Covering a helical face of a RelE/ParE-family toxin with a small binder

The surface to be covered here is mostly helical. Greasy patches run along it, with acidic and basic side chains set close around them, so a binder has to offer nonpolar packing and well-matched charge side by side. It belongs to a bacterial type II toxin-antitoxin system toxin of the RelE/ParE family, a class of proteins normally held in check by partner antitoxins. The binder is a 73-residue helical miniprotein. Every structure and every verdict on binding below is computed, not measured in a laboratory.

Target sequence: MAIYKTRWFNRWAKDQKLNDSSLCNAVAEMAAGLYDADLGGGLFKKRIARSGKGKRAGFRTLVATNKGDSWFFVFGFPKNERSNIDQDEKEALKKLSSELLSLTAEALETAKLKDELIEVICNEEEKVSNS
Starting binder sequence: MSKLQELIKAYEEFVKSGKKESARLFFDGIAIIIIGRINKDFKKYGNSEKFEELIKDFPEDMKKYLKSLLEKQ

Computed backbone of the complex, before any changes:
Amino acid sequence: MAIYKTRWFNRWAKDQKLNDSSLCNAVAEMAAGLYDADLGGGLFKKRIARSGKGKRAGFRTLVATNKGDSWFFVFGFPKNERSNIDQDEKEALKKLSSELLSLTAEALETAKLKDELIEVICNEEEKVSNS
Amino acid sequence: MSKLQELIKAYEEFVKSGKKESARLFFDGIAIIIIGRINKDFKKYGNSEKFEELIKDFPEDMKKYLKSLLEKQ
């Protein structure tokens, strides 16, 4: 199972202090069927609660996935700044999702080497402390 | 029209409409797709005709960025 952030998402997540352990938990939940919306084209909406900050400070993320071996975090925003994505954004994200999910392993490696994709490493030493 | 061409068109519309966050999002997304599609040519380097043909209809800012990625070899 491989989990990625796009360059845009990685920078945004760092600015928001949204850590990789929260992304790992979100993937585990989505794999179990716990997501907020199936937007089509392999694109899903997933809320991520903010540890220790209360639920109002959470995030909404957009994830491209086949619900198996490939997971791409492509967009996100804080819940207090934005209620949803607009239709033009949704349609373009669905096309982007389809393209990302069709990349070969070699293509993914090249994108990682060029820093356009960043792999999320989920290991057991990082414990999720959620309420 | 291919999904890549549709994405490029969407990027251009986001720029035109002033949707800066969306434009940047898709700029980075398109870069991933292009790098992935020419990954063998990145390794061999110097096959600039194939690369130029692939990107010939791209917005100029995107062409400049993609070319800069090749120079980082």

On the target, the nonpolar part of the surface includes W8, F75, A92, L93, L96, L100 and L117. Around it lie the acids D86, D88, E89, E99 and E116 and the bases R7, R11, K95 and K114. In the starting binder, helix 1 brings L7 and F14 to the target's A92 region, while E6 forms a salt bridge with K95. Helix 2 supplies most of the rest: L25, F26, I32, I33 and I35 pack, D28 contacts R7 and W8, and R37 pairs with E99. From helix 5, Y65 hydrogen-bonds to R7 and E116. Each step below changes the best design so far and is judged against it.

Step 1 is L25A + F26M, two neighbours on helix 2. L25 packs on the target's W8, F75 and L93; F26 packs on A92, L93 and L96. Following L25A + F26M, binding to the target is predicted to be enhanced, and the pair is carried forward. A25 still reaches W8 and F75, and M26 still reaches A92 and L96, but both let go of L93. Perhaps smaller or more flexible nonpolar side chains fit this patch well enough, though the two mutations are not separated.

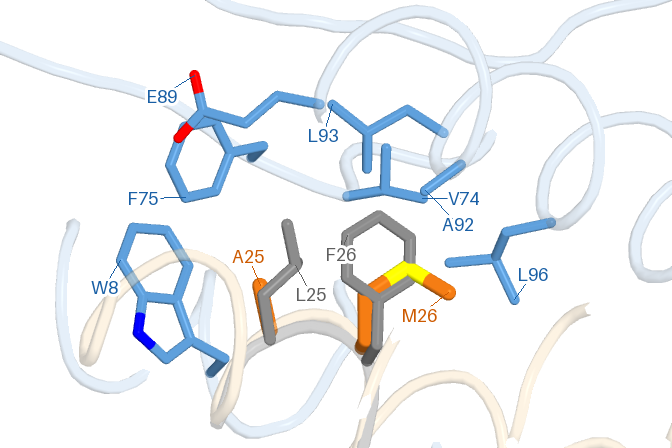
Close-up of L25A and F26M, old side chains gray and new ones orange, with target residues W8, V74, F75, E89, A92, L93 and L96 in blue. Each close-up shows one of several predicted models, with close polar atoms joined by dashes; the text follows the consensus of the predictions, so the two can differ.

Step 2 is F42Y + Y65F. F42, on helix 3, has no steady contact with the target, while Y65, on helix 5, hydrogen-bonds to E116 and packs on it. Engineered into the best design so far, F42Y + Y65F is predicted to preserve binding to the target, so the best stays as it was. Y42 still finds no steady partner, and F65 keeps the packing on E116 without the hydrogen bond. The binder's A31 now packs on E116 too, which may help cover the loss.

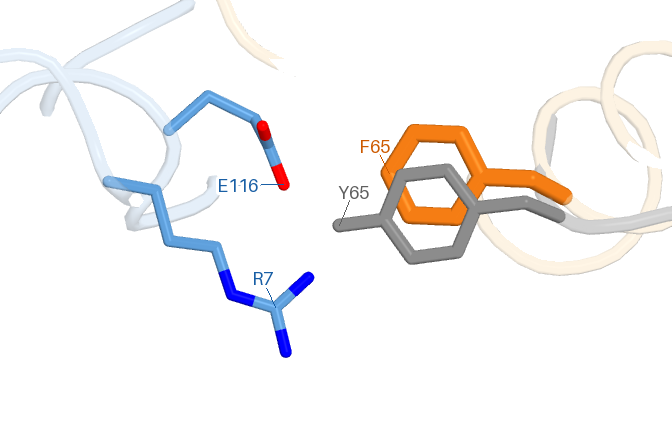
Close-up of Y65F with target residues R7 and E116.

Step 3 is R24W + I35H + Y65K. On helix 2, R24 packs on W8 but sits near R11, a like charge, and I35 packs on T110 and K114. Y65 again holds E116. Following R24W + I35H + Y65K, the modelled complex shows impaired binding, and the mutations are dropped. W24 stays on W8, H35 moves to E116, and K65 has no steady contact at all. Replacing a nonpolar side chain with a more polar one at position 35 may contribute, but three changes arrive together.

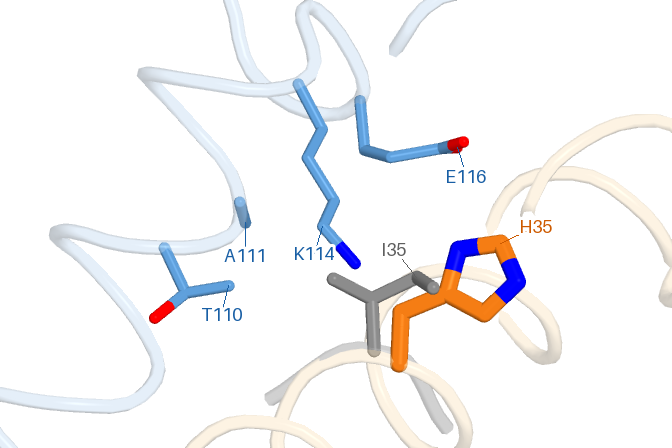
Close-up of I35H with target residues T110, A111, K114 and E116.

Step 4 is E6K + L7P + E21L. On helix 1, E6 pairs with K95 and L7 packs on K95, L96 and E99; on helix 2, E21 packs on F75. The E6K + L7P + E21L variant's engagement with the target is predicted to fade badly, a large loss, and the best design so far stands. K6 now faces K95 with the same charge, P7 touches only K95, and L21 shifts to W8. Swapping an attraction for a repulsion at K95 is a likely part of the cost, though not shown to be all of it.

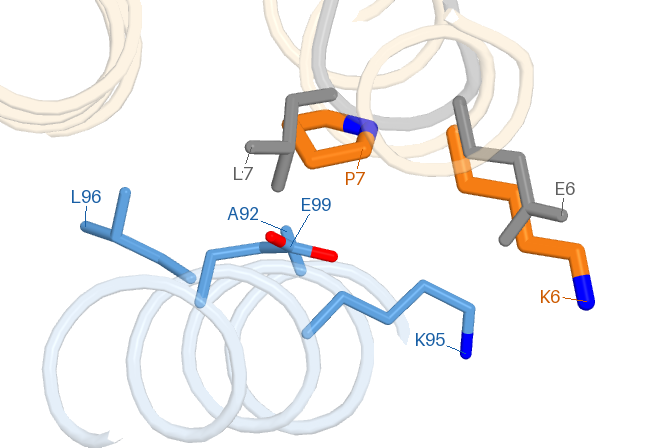
Close-up of L7P and E6K with target residues A92, K95, L96 and E99.

Step 5 is K3D + N39L. K3, near the start of helix 1, packs on E99, and N39, in the loop after helix 2, packs on T110. In summary, K3D + N39L and predicted binding to the target: direction, none. The best design so far is kept. D3 still lies against E99 despite the like charge, and L39 loses steady contact. Elsewhere I35 gains A111 and E116, which may offset those changes.

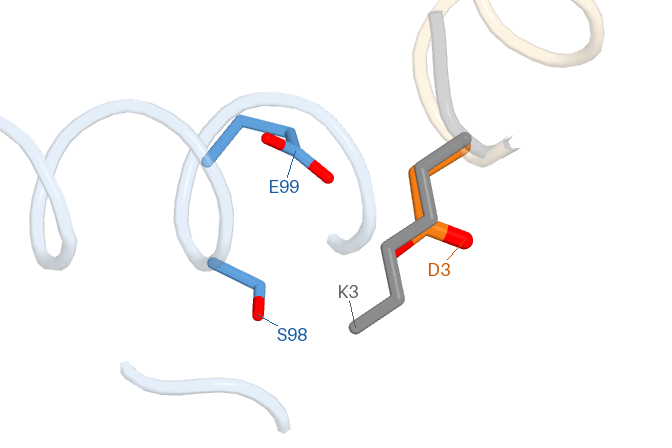
Close-up of K3D with target residues S98 and E99.

Step 6 is A31L + L69F. A31, on helix 2, only grazes E116, while L69, on helix 5, packs on it. Following A31L + L69F, binding to the target is predicted to be unaltered, and neither mutation is carried forward. L31 makes fuller contact with E116, and F69 moves to K114. The salt bridge from R37 to E99 disappears while the binder's K43 forms one with E106, so gains and losses may roughly cancel.

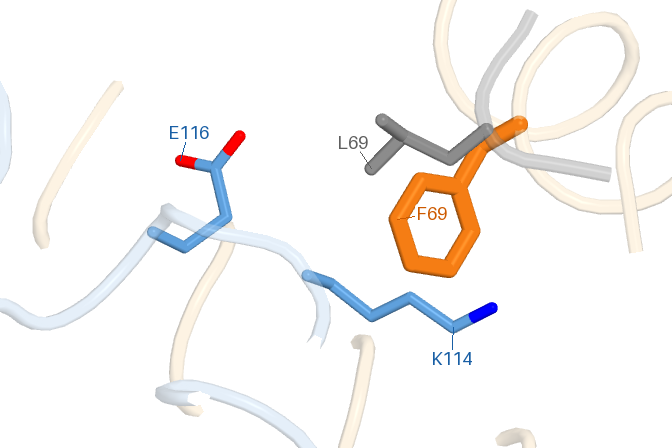
Close-up of L69F with target residues K114 and E116.

Step 7 is K19Y + R24H + I32V. K19, in the loop before helix 2, forms salt bridges with D86 and D88. R24 packs on W8 near R11, and I32 packs on T6, L100, E116 and L117. Engineered into the best design so far, K19Y + R24H + I32V is predicted to leave binding as it was, so the best does not change. Y19 hydrogen-bonds to D86 and packs on D86 and E89, H24 hardly meets W8, and V32 gives up only T6. Valine is smaller than isoleucine but still nonpolar, which probably suits the patch around L100 and L117.

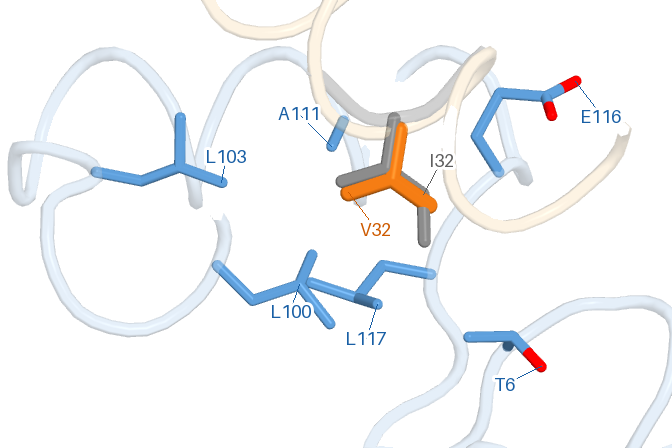
Close-up of I32V with target residues T6, L100, L103, A111, E116 and L117.

Step 8 is E21K + G36A, both on helix 2. E21 packs on F75, and G36 comes only lightly against A107. Following E21K + G36A, the modelled complex shows unchanged binding, and the best design so far remains. K21 leaves F75 and forms a salt bridge with E81, while A36 packs on A107. The new charge pair may simply make up for the lost packing.

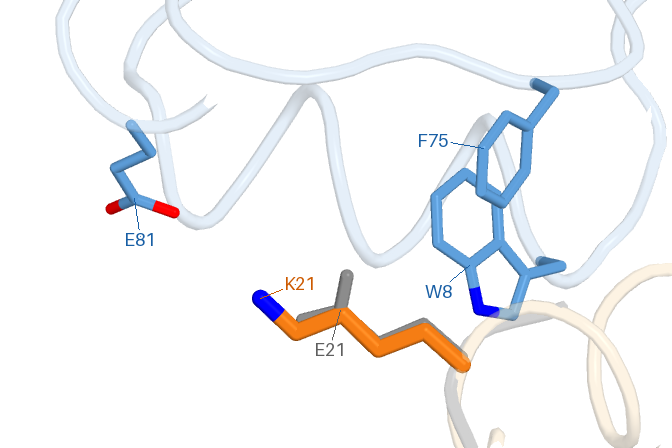
Close-up of E21K with target residues W8, F75 and E81.

Step 9 is S22A + R24E + F42H. S22, on helix 2, hydrogen-bonds to E89 and packs on it; R24 packs on W8 beside R11; F42 has no steady contact. The S22A + R24E + F42H variant's engagement with the target is predicted to strengthen, and all three mutations are carried forward. A22 keeps the packing on E89 but not the hydrogen bond, E24 barely meets W8, and H42 makes no steady contact. Removing a positive charge from the neighbourhood of R11 is a plausible benefit, but no single mutation can be given the credit.

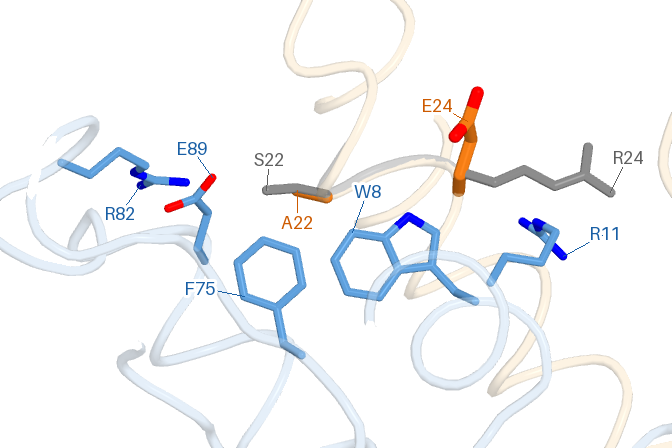
Close-up of S22A and R24E with target residues W8, R11, F75, R82 and E89.

Step 10 is E21D + I32A + E52K. E21 packs on W8 and F75, I32 packs on T6, L100, E116 and L117, and E52, on helix 4, has no steady contact. In summary, E21D + I32A + E52K and predicted binding to the target: direction, none. The best design so far stays in place. D21 keeps both of its partners, A32 keeps E116 and L117 but not T6 or L100, and K52 touches nothing steadily. I35 gains E116 while N39 loses a hydrogen bond to E106, a possible trade.

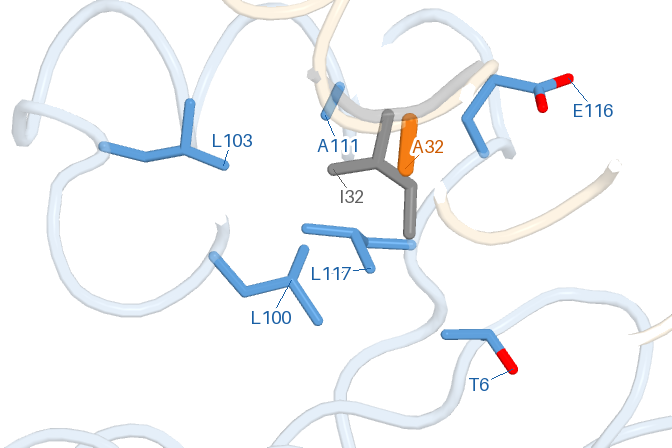
Close-up of I32A with target residues T6, L100, L103, A111, E116 and L117.

Step 11 is I32A + N39G + G46V. I32 has the same four partners as before, N39 hydrogen-bonds to E106 and T110 and packs on T110, and G46, on helix 3, has no steady contact. Following I32A + N39G + G46V, binding to the target is predicted to be enhanced, and the three mutations join the best design so far. A32 again keeps E116 and L117, G39 hardly touches T110, and V46 remains out of contact. Nearby, I35 gains E116, Y65 gains R7 and L69 gains K114. These contacts do not settle the cause, and I32A brought no gain in the company it had in step 10.

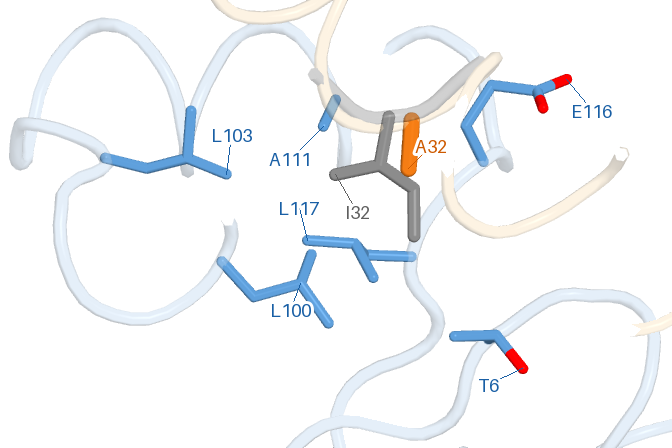
Close-up of I32A with target residues T6, L100, L103, A111, E116 and L117.

Step 12 is A25L + Y65F. A25 packs on W8 and F75, and Y65 both hydrogen-bonds to and packs on R7 and E116. Engineered into the best design so far, A25L + Y65F is predicted to loosen binding to the target, so it is not kept. L25 regains L93, but F65 holds only E116, by packing, and D28 loses its salt bridge with R7. Losing the tyrosine's polar contacts may matter more here than extra nonpolar contact at position 25.

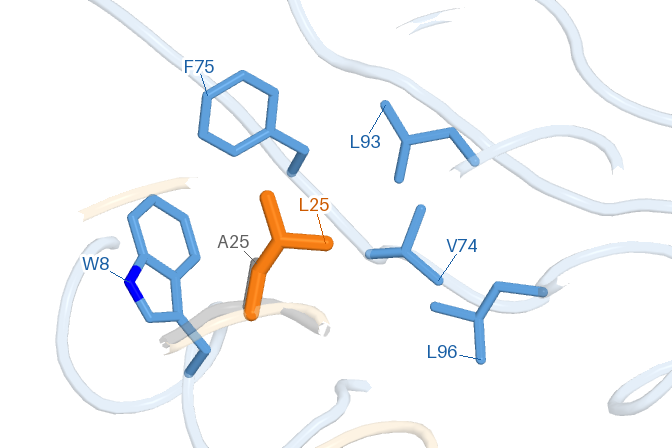
Close-up of A25L with target residues W8, V74, F75, L93 and L96.

Step 13 is A32K + I35N, both on helix 2. A32 packs on E116 and L117, and I35 packs on K114 and E116. Following A32K + I35N, the modelled complex shows severely impaired binding, and the best design so far is unchanged. K32 gains a salt bridge with E116 and packs on T6, L100 and L117 as well, yet N35 scarcely touches T110 and K114. More contacts do not guarantee a better prediction: placing a charge and a polar amide where nonpolar side chains packed is the likely problem.

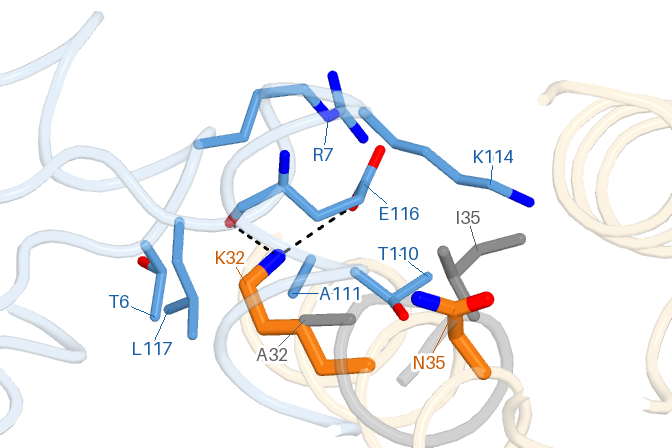
Close-up of A32K and I35N with target residues T6, R7, T110, A111, K114, E116 and L117.

Step 14 is K3L + G36F + R37E. K3 packs on E99, G36 lightly meets A107, T110 and A111, and R37, at the end of helix 2, forms a salt bridge with E99. The K3L + G36F + R37E variant's engagement with the target is predicted to fade, and the mutations are set aside. L3 packs on K95 and E99, F36 packs on E106, A107 and T110, and E37 has no steady contact. Losing the opposite-charge pair with E99 probably hurts, though the other two mutations may share in the result.

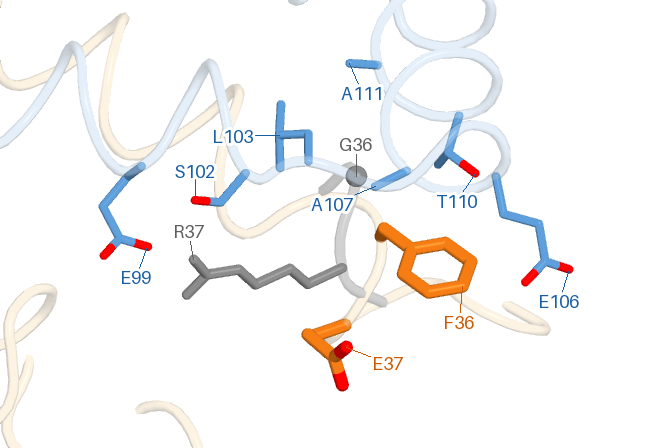
Close-up of G36F and R37E with target residues E99, S102, L103, E106, A107, T110 and A111.

Step 15 is E24K + I35E. E24 only skims W8, and I35 packs on K114 and E116. In summary, E24K + I35E and predicted binding to the target: direction, downward. The best design so far is retained. K24 still only skims W8, while E35 keeps E116 but loses K114. Elsewhere, D28 loses its salt bridge with R7. An acid set against the acidic E116 is a likely handicap, although E24K cannot be cleared.

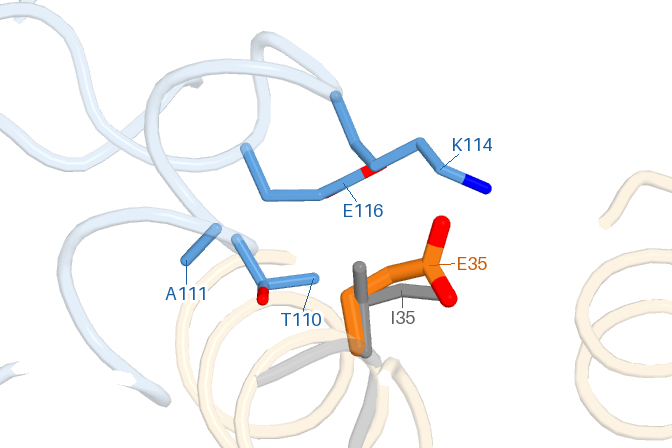
Close-up of I35E with target residues T110, A111, K114 and E116.

Step 16 is I8V + S68E. I8, on helix 1, and S68, on helix 5, both lack steady contact with the target. Following I8V + S68E, binding to the target is predicted to be enhanced, and both mutations are carried forward. V8 and E68 also stay out of contact. I35 gains A111 and Y65 loses its packing on R7, which is too little to explain the improvement.

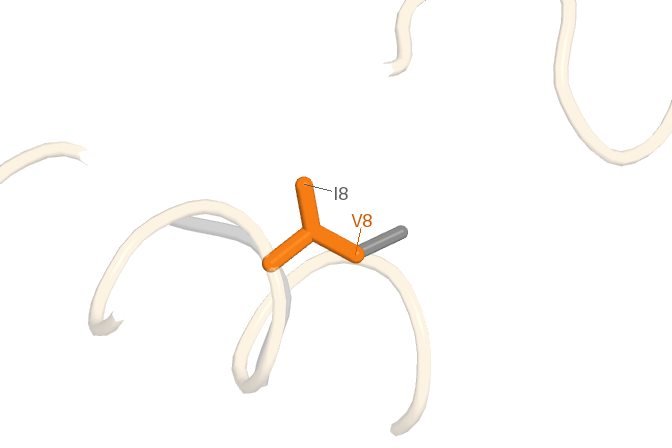
Close-up of I8V, with no target residue near enough to be drawn.

The design from step 16 is the best overall, and its predicted binding is far better than that of the starting binder. It combines I8V, S22A, R24E, L25A, F26M, I32A, N39G, F42H, G46V and S68E.

Final binder sequence: MSKLQELVKAYEEFVKSGKKEAAEAMFDGIAAIIIGRIGKDHKKYVNSEKFEELIKDFPEDMKKYLKELLEKQ

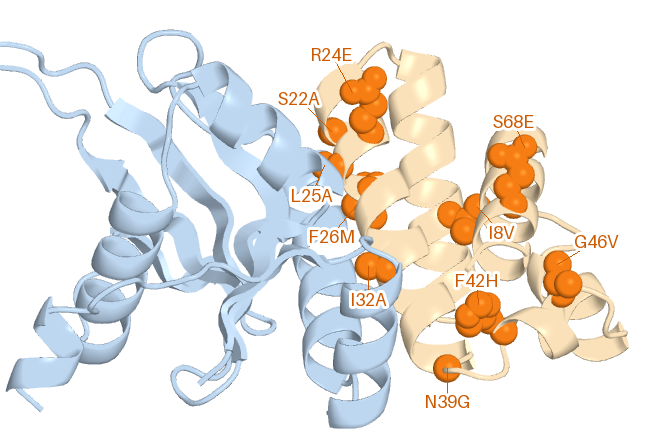
The whole final complex, target pale blue and binder pale orange, with side chains that differ from the start as orange spheres.

What does this target want from a binder? The predictions favor a nonpolar core on helix 2. Position 35 should stay nonpolar against A111, K114 and E116: histidine, asparagine and glutamate there all appear in weakened variants, though never alone. Position 32 accepts isoleucine, valine or alanine beside L117, whereas lysine appears in a severe loss. Small alanine at 25 and flexible methionine at 26 serve the patch around W8, F75, A92 and L96, and L7 and F14 extend it from helix 1.

Charge should match its surroundings. An acid at position 6 suits K95, a base at 37 suits E99, and D28 sits well between R7 and R11, though position 28 is never varied. At 19, lysine pairs with D86 and D88, but tyrosine is tolerated. An acid at 24, near R11, belongs to the best design, while its separate effect is unproven. At 65, tyrosine is the safest choice because it can both pack and hydrogen-bond with E116; phenylalanine is neutral in one setting and part of a loss in another. What to avoid, on this evidence, is a lysine facing K95, an acid facing E99 from position 37, and polar or charged replacements in the nonpolar core. Finally, some predicted gains come with mutations that never touch the target, so contacts alone do not tell the whole story.